# Reading a Binder's Interface on a DNA-Repair Methyltransferase

## The surface being covered

The binder covers a patch of helix and loop on its target. Two helical stretches supply most of the surface, a mix of greasy, aromatic and charged side chains. A loop from early in the chain borders one side, and a loop rich in positive charge borders another. The target is methylated-DNA--protein-cysteine methyltransferase from Nitrospirota, a member of a family that repairs alkylated DNA by moving the alkyl group onto one of its own cysteines.

Target sequence: MKKKRLRNIDYFYEIFNSPVGILYLIFYGNKLTEIRFDKPSNMPLKSSSKNTLQRELREYFDNGLDIFSQELHFTTGTEFDRKVWLTLKEVPFGETRTYKWLAERIGNPNASRAVGQSLSRNPIPIVLPCHRIIESDGSIGGFSAGIAIKRRLLDMEYYIKLSKNRGKIFSGEEDG

The binder is a 74-residue miniprotein. Its second helix and third strand make most of the contacts.

Starting binder sequence: MLKVSEKTRKLAERIAKELSEKLGLKFEAGENDKYLYIEGRDSSGKVVVKFEFKKGMPDDWLEYLLEQVKKNMA

Every structure and every verdict below is computed, not measured at the bench, so whether any of these designs really binds is unknown. Each variant is compared with the parent, meaning the best design so far, and replaces it only if it ranks higher.

## The second helix across the target's helices

Problem: Leu65 sits on the binder's second helix and packs against the target's Asp155, Met156 and Tyr159. The variant makes one swap, Leu65 to Met. Does a flexible greasy side chain serve as well as a branched one?

Solution: The variant is inferior by the score, and the parent stays. The model gives no reliable placement for Met65, so its contacts cannot be read. Both residues are greasy and similar in size, so a loss of greasiness is not the explanation. Perhaps leucine's shape simply suits this spot better.

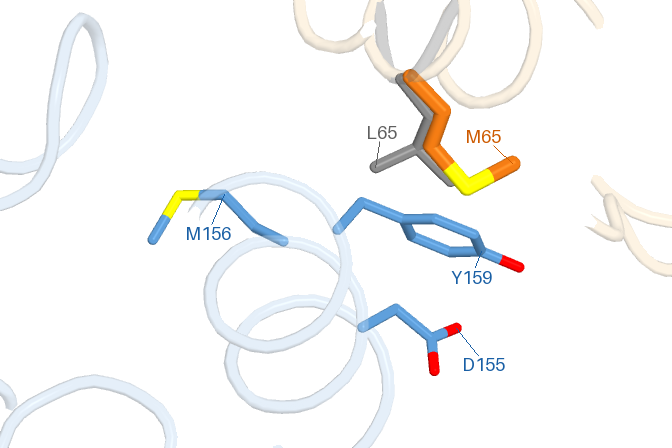
Leu65 to Met beside the target's Asp155, Met156 and Tyr159, with the old side chain in gray, the new one in orange and target residues in blue, the variant being laid onto the earlier design's pose. In every panel, a dashed line is a polar contact in that particular model; the discussion ignores those that don't recur across predictions.

Problem: Two swaps come together. Leu25 to Phe falls in a loop with no steady contact to the target. Tyr64 to Trp falls on the second helix, where the tyrosine packs on the target's Pro19 and Met156 and its side chain hydrogen-bonds to the backbone of Phe61. What does the pair do?

Solution: Computed binding goes down, so the parent is kept. Neither new residue is placed with confidence, and the two swaps cannot be separated. One possible factor is that tryptophan is bulkier than tyrosine and lacks its hydroxyl group.

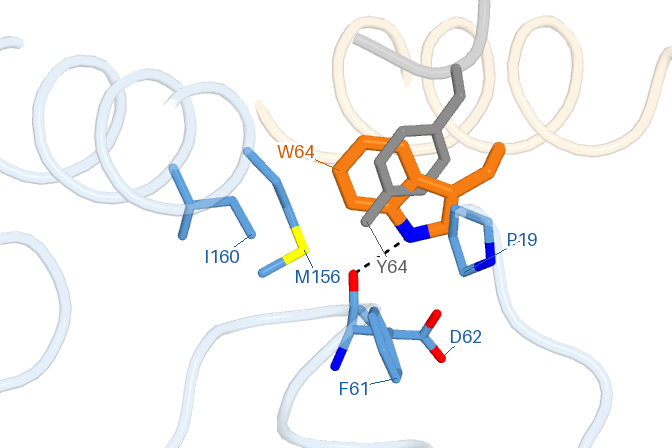
Tyr64 to Trp, with the target's Pro19, Phe61, Asp62, Met156 and Ile160.

Problem: Near the end of the same helix, Asn72 packs against the target's Lys164. The variant swaps Asn72 to Ser, which is also polar but smaller. Is polarity enough here?

Solution: The swap is predicted to be damaging, and the parent carries on. The pose of Ser72 is too uncertain to interpret. A fair inference is that serine's shorter side chain covers less of the neighboring surface.

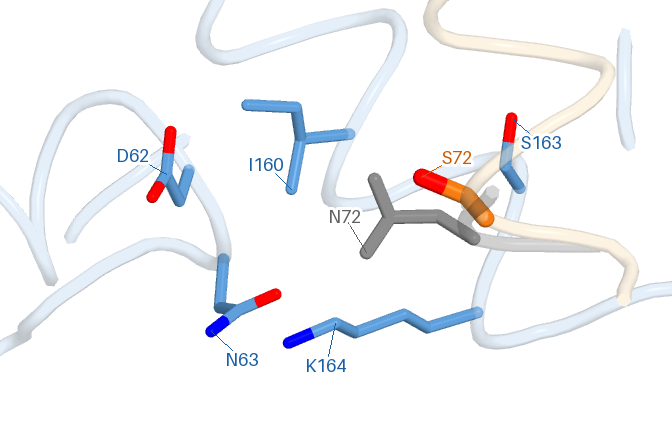
Asn72 to Ser, with the target's Asp62, Asn63, Ile160, Ser163 and Lys164.

## The third strand, then the helix beside it

Problem: Glu52 lies on the binder's third strand, where its backbone hydrogen-bonds to the target's Tyr159. The variant swaps Glu52 to Leu, trading a negative charge for a greasy side chain. What follows?

Solution: Predicted binding is stronger, and this variant becomes the new parent. The backbone hydrogen bond to Tyr159 is still there, so the listed contacts do not explain the gain. It may be that a charge earns little at this position.

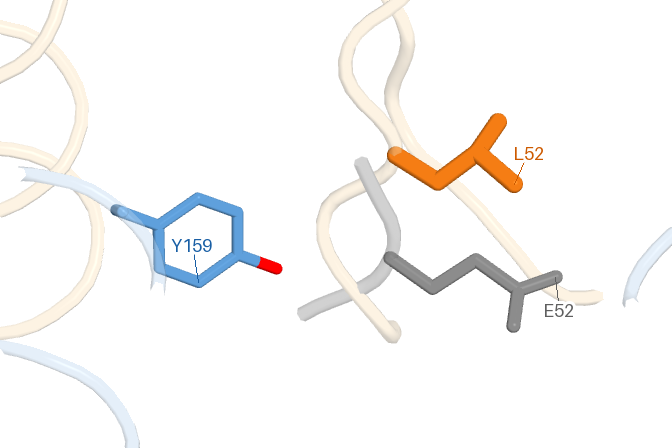
Glu52 to Leu, with the target's Tyr159.

Problem: Val69, on the second helix, packs on the target's Tyr159. The variant swaps Val69 to Thr, which is close in size but carries a hydroxyl group. Does the difference matter?

Solution: It does, according to the model: the variant is inferior by the score, and the parent with Leu52 remains. No dependable position is given for Thr69. Since size barely changes, the added polarity against an aromatic neighbor is the likelier cost.

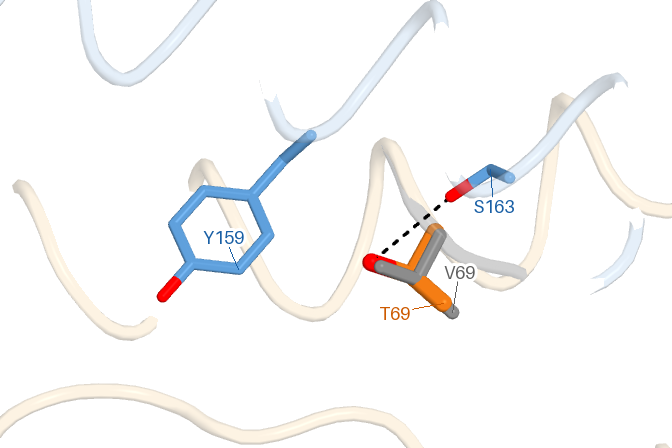
Val69 to Thr, with the target's Tyr159 and Ser163.

## The strand's edge and the arginine loop

Problem: Val49 is on the third strand, only grazing the target's Arg166, Gly167 and Phe170. The variant swaps Val49 to Ser, giving up greasy surface for a small polar group. How does it rank?

Solution: Computed binding goes up by a large margin, and the variant is the new parent. The side chain of Ser49 now hydrogen-bonds to the backbone of Arg166. Nearby, Lys50 gains a backbone-to-backbone hydrogen bond with Gly167, while on the helix Lys71 packs on Asp62 and Asn72 on Ile160. The likely reason is that a small polar residue can satisfy exposed backbone that valine cannot.

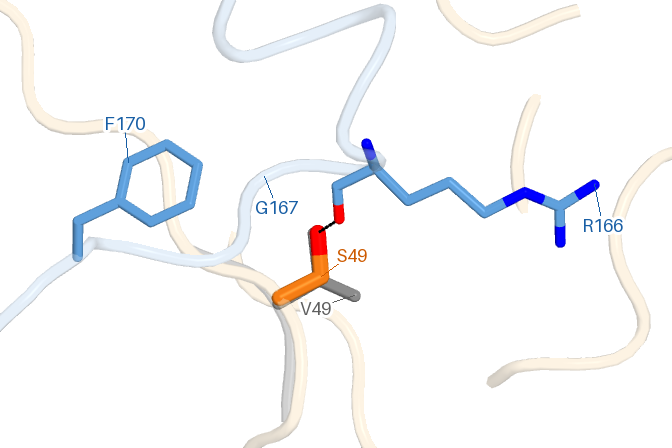
Val49 to Ser, with the target's Arg166, Gly167 and Phe170.

Problem: This variant joins two swaps. Lys50 to Thr is on the third strand, where the lysine's backbone pairs with that of the target's Gly167. Trp61 to Glu is on the second helix, where the tryptophan packs on Pro19 and Arg152. Can a negative charge near Arg152 stand in for the large aromatic ring?

Solution: The pair is predicted to be severely damaging, and the parent stands. Neither new side chain has a trustworthy pose, and the loss cannot be assigned to one swap. Still, glutamate is a poor substitute for tryptophan's broad greasy surface, which plausibly contributes.

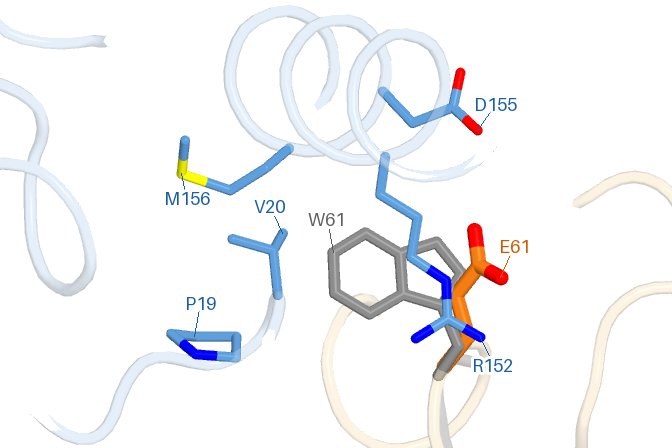
Trp61 to Glu, with the target's Pro19, Val20, Arg152, Asp155 and Met156, the variant being laid onto the earlier design's pose.

## The middle of the second helix

Problem: Lys7 to Glu is on the binder's first helix, away from any steady target contact. With it comes Gln68 to Ile on the second helix, where the glutamine packs on the target's Ile160. What does the combination do?

Solution: The variant is far superior by the score and becomes the parent. Glu7 still makes no steady contact, whereas Ile68 packs on both Met156 and Ile160. A greasy side chain among greasy neighbors is a sensible partial explanation, but the swaps were not tested apart, so Glu7 may also matter.

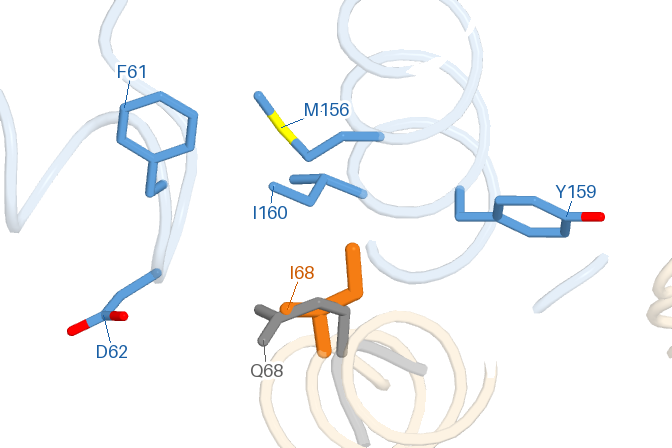
Gln68 to Ile, with the target's Phe61, Asp62, Met156, Tyr159 and Ile160.

Problem: Leu65 comes up again, now packing on the target's Tyr159. This time the variant swaps Leu65 to Tyr, adding an aromatic ring and a hydroxyl group. Does the larger side chain help?

Solution: Predicted binding is much weaker, and the parent keeps its leucine. Tyr65 does pack on Asp155 and Tyr159, and Ile68 picks up Tyr159. In exchange, Trp61 loses Met156 and Val69 loses Tyr159. The inference is that the extra bulk disturbs neighbors that were already well placed.

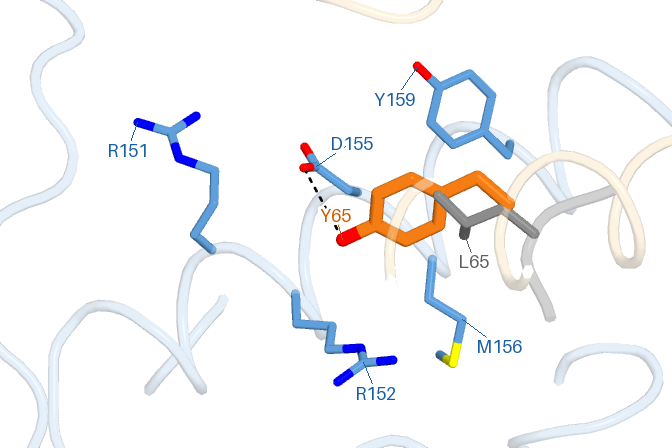
Leu65 to Tyr, with the target's Arg151, Arg152, Asp155, Met156 and Tyr159.

## The tail, the strand and the turn

Problem: Ala74 is the binder's last residue, lying in a loose tail that only brushes the target's Ser163 and Arg166. The variant swaps Ala74 to Leu. Does more greasy surface pay off at the tail?

Solution: The swap is tolerated, with computed binding about level, so the parent is retained. Leu74 finds no steady contact, and Trp61 loses its packing on Met156. A tail residue that touches so little probably has little influence.

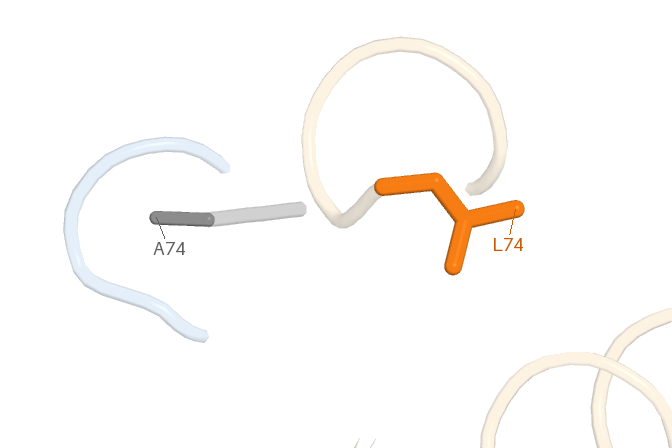
Ala74 to Leu, with the old binder laid onto the new pose and no target residue close enough to be drawn.

Problem: Two neighbors on the third strand change together. Val48 to Gln replaces a residue lightly touching the target's Arg166, Gly167 and Lys168. Ser49 to Asp replaces the serine whose side chain hydrogen-bonds to the backbone of Arg166. Is a negative charge beside an arginine an improvement?

Solution: Not by this prediction: computed binding goes down, and the parent holds. Asp49 does form a salt bridge with Arg166, but Gln48 has no steady contact. Lys50 loses its backbone pairing with Gly167, and Phe51 loses its packing there. The new charge pair apparently does not repay those losses, though the blame cannot be divided between the swaps.

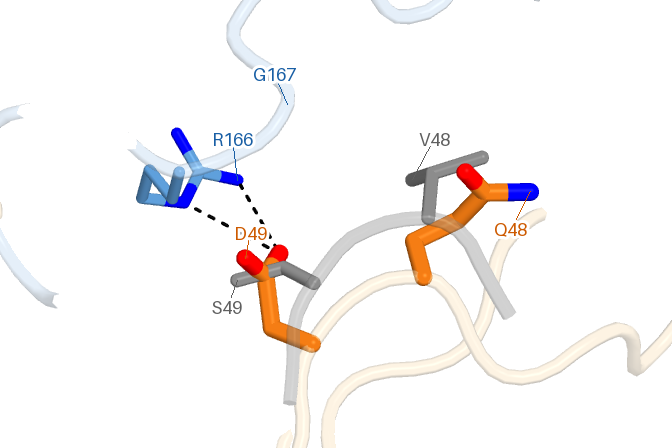
Ser49 to Asp and Val48 to Gln, with the target's Arg166 and Gly167.

Problem: Pro58 sits in the loop leading into the second helix and makes only a glancing contact with the target's Arg152. The variant swaps Pro58 to Glu, whose charge is opposite to the arginine's. What is the verdict?

Solution: The swap is predicted to be highly damaging, and the parent is unchanged. Glu58 has no reliable pose, and the slight original contact does not account for so large a drop. Proline is unusually rigid, so it may matter more for holding the loop's shape than for touching the target.

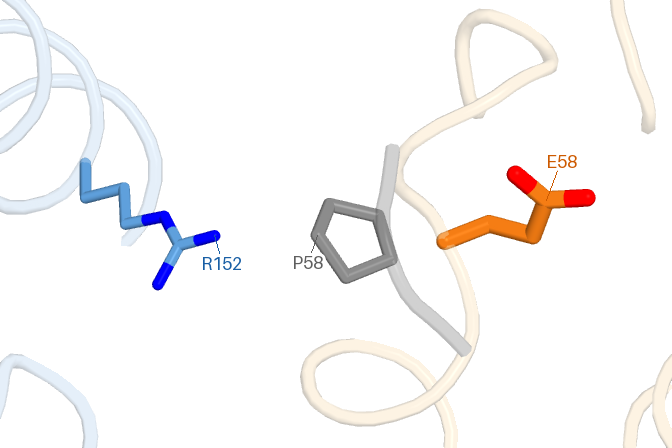
Pro58 to Glu, with the target's Arg152, the variant being laid onto the earlier design's pose.

Problem: Back on the third strand, Lys50 to Tyr alters the residue whose backbone pairs with that of the target's Gly167. Phe51 to Ile alters the one packing on Leu162, Ser163 and Gly167. How does the double variant compare?

Solution: It is inferior by the score, and the parent remains. Tyr50 shifts its backbone pairing to Lys168 and packs on Lys168 and Phe170. Ile51 packs on Tyr159, Leu162 and Gly167 but no longer on Ser163. New contacts are therefore no guarantee of a better rank. Isoleucine's smaller, non-aromatic side chain may be part of the cause, but the swaps are not separated.

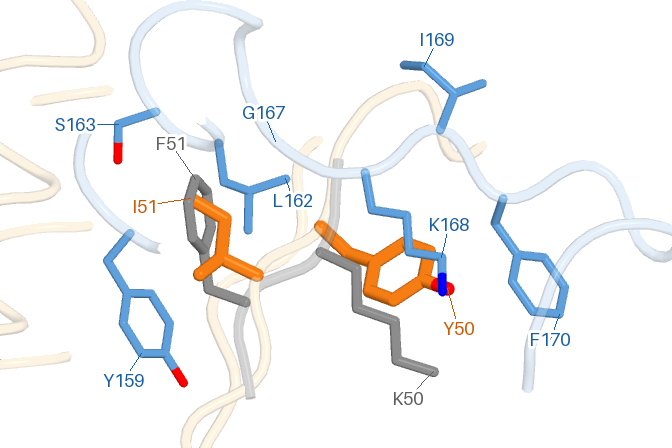
Phe51 to Ile and Lys50 to Tyr, with the target's Tyr159, Leu162, Ser163, Gly167, Lys168, Ile169 and Phe170.

## The first helix and the tail

Problem: Arg9 is on the binder's first helix and has no steady contact with the target. The variant swaps Arg9 to Val, removing a positive charge. Does the interface notice?

Solution: Hardly. Predicted binding is essentially unchanged, and the parent stays. Val9 makes no steady contact either, which fits a position away from the interface.

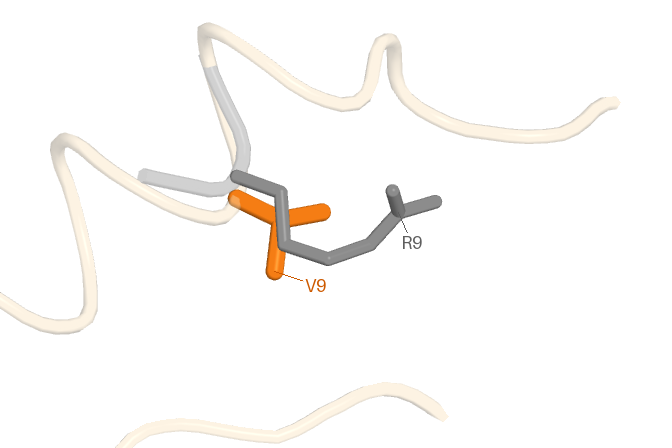
Arg9 to Val, with no target residue close enough to be drawn.

Problem: Leu23 to Met, at the first helix, changes a residue lightly touching the target's Arg166. Ala74 to Leu returns alongside it, at a tail that grazes Ser163 and Arg166. Do the two achieve anything together?

Solution: The pair is tolerated but ranks about even, so the parent is not replaced. Met23 packs more firmly on Arg166, while Leu74 only skims it. Exchanging one greasy residue for another at this margin seems to matter little.

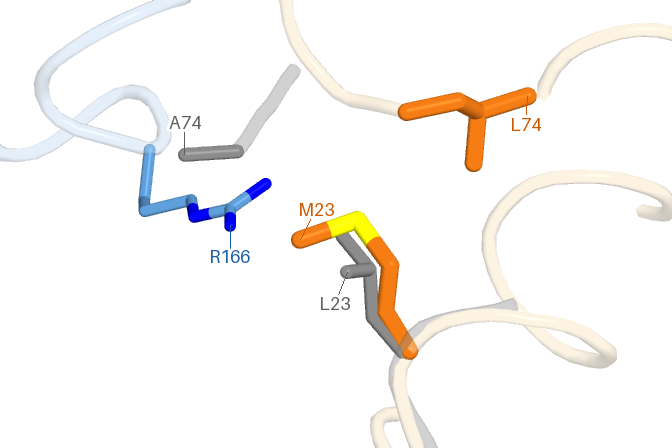
Ala74 to Leu and Leu23 to Met, with the target's Arg166 and the old binder laid onto the new pose.

## What this target wants from a binder

The best design overall is the parent from that last comparison, which carries Lys7 to Glu, Val49 to Ser, Glu52 to Leu and Gln68 to Ile. It is predicted to be far superior to the starting binder.

Final binder sequence: MLKVSEETRKLAERIAKELSEKLGLKFEAGENDKYLYIEGRDSSGKVVSKFLFKKGMPDDWLEYLLEIVKKNMA

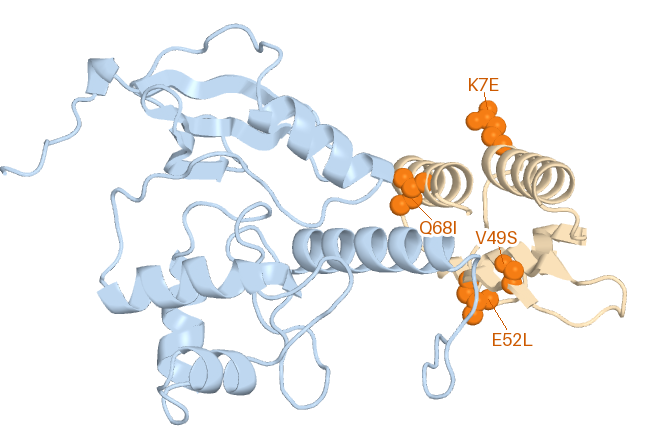
The whole final complex, with the target in pale blue, the binder in pale orange and the side chains that differ from the start as orange spheres.

The predictions favor a greasy second helix. Leu65 and Val69 meet the target's Tyr159, and Ile68 meets Met156 and Ile160. Leucine outranks both methionine and tyrosine at 65, and valine outranks threonine at 69. Isoleucine at 68 looks favorable, though it arrived together with Glu7. Trp61 covers Pro19, Val20, Arg152 and Met156, and Tyr64 combines packing with a hydrogen bond to the backbone of Phe61. Keeping both aromatics is the cautious choice, since their replacements were tested only in pairs.

Polar groups suit the rim. Asn72 outranks serine, and in the final model its side chain hydrogen-bonds to the backbone of Asp62, where Lys71 also forms a salt bridge.

On the third strand, the predictions favor a small polar serine at 49, facing the backbone of Arg166, and leucine over glutamate at 52. Lys50 and Phe51 are best left alone for now, because changes there ranked lower but always came with another swap.

What to avoid is bulk at 65, added polarity at 69 and the loss of Pro58. A new charge beside an arginine also deserves caution: such swaps at 49, 58 and 61 all ranked lower, though only the one at 58 was tested alone. Positions 9 and 74 appear permissive, and 23 accepts methionine, so they offer little predicted gain.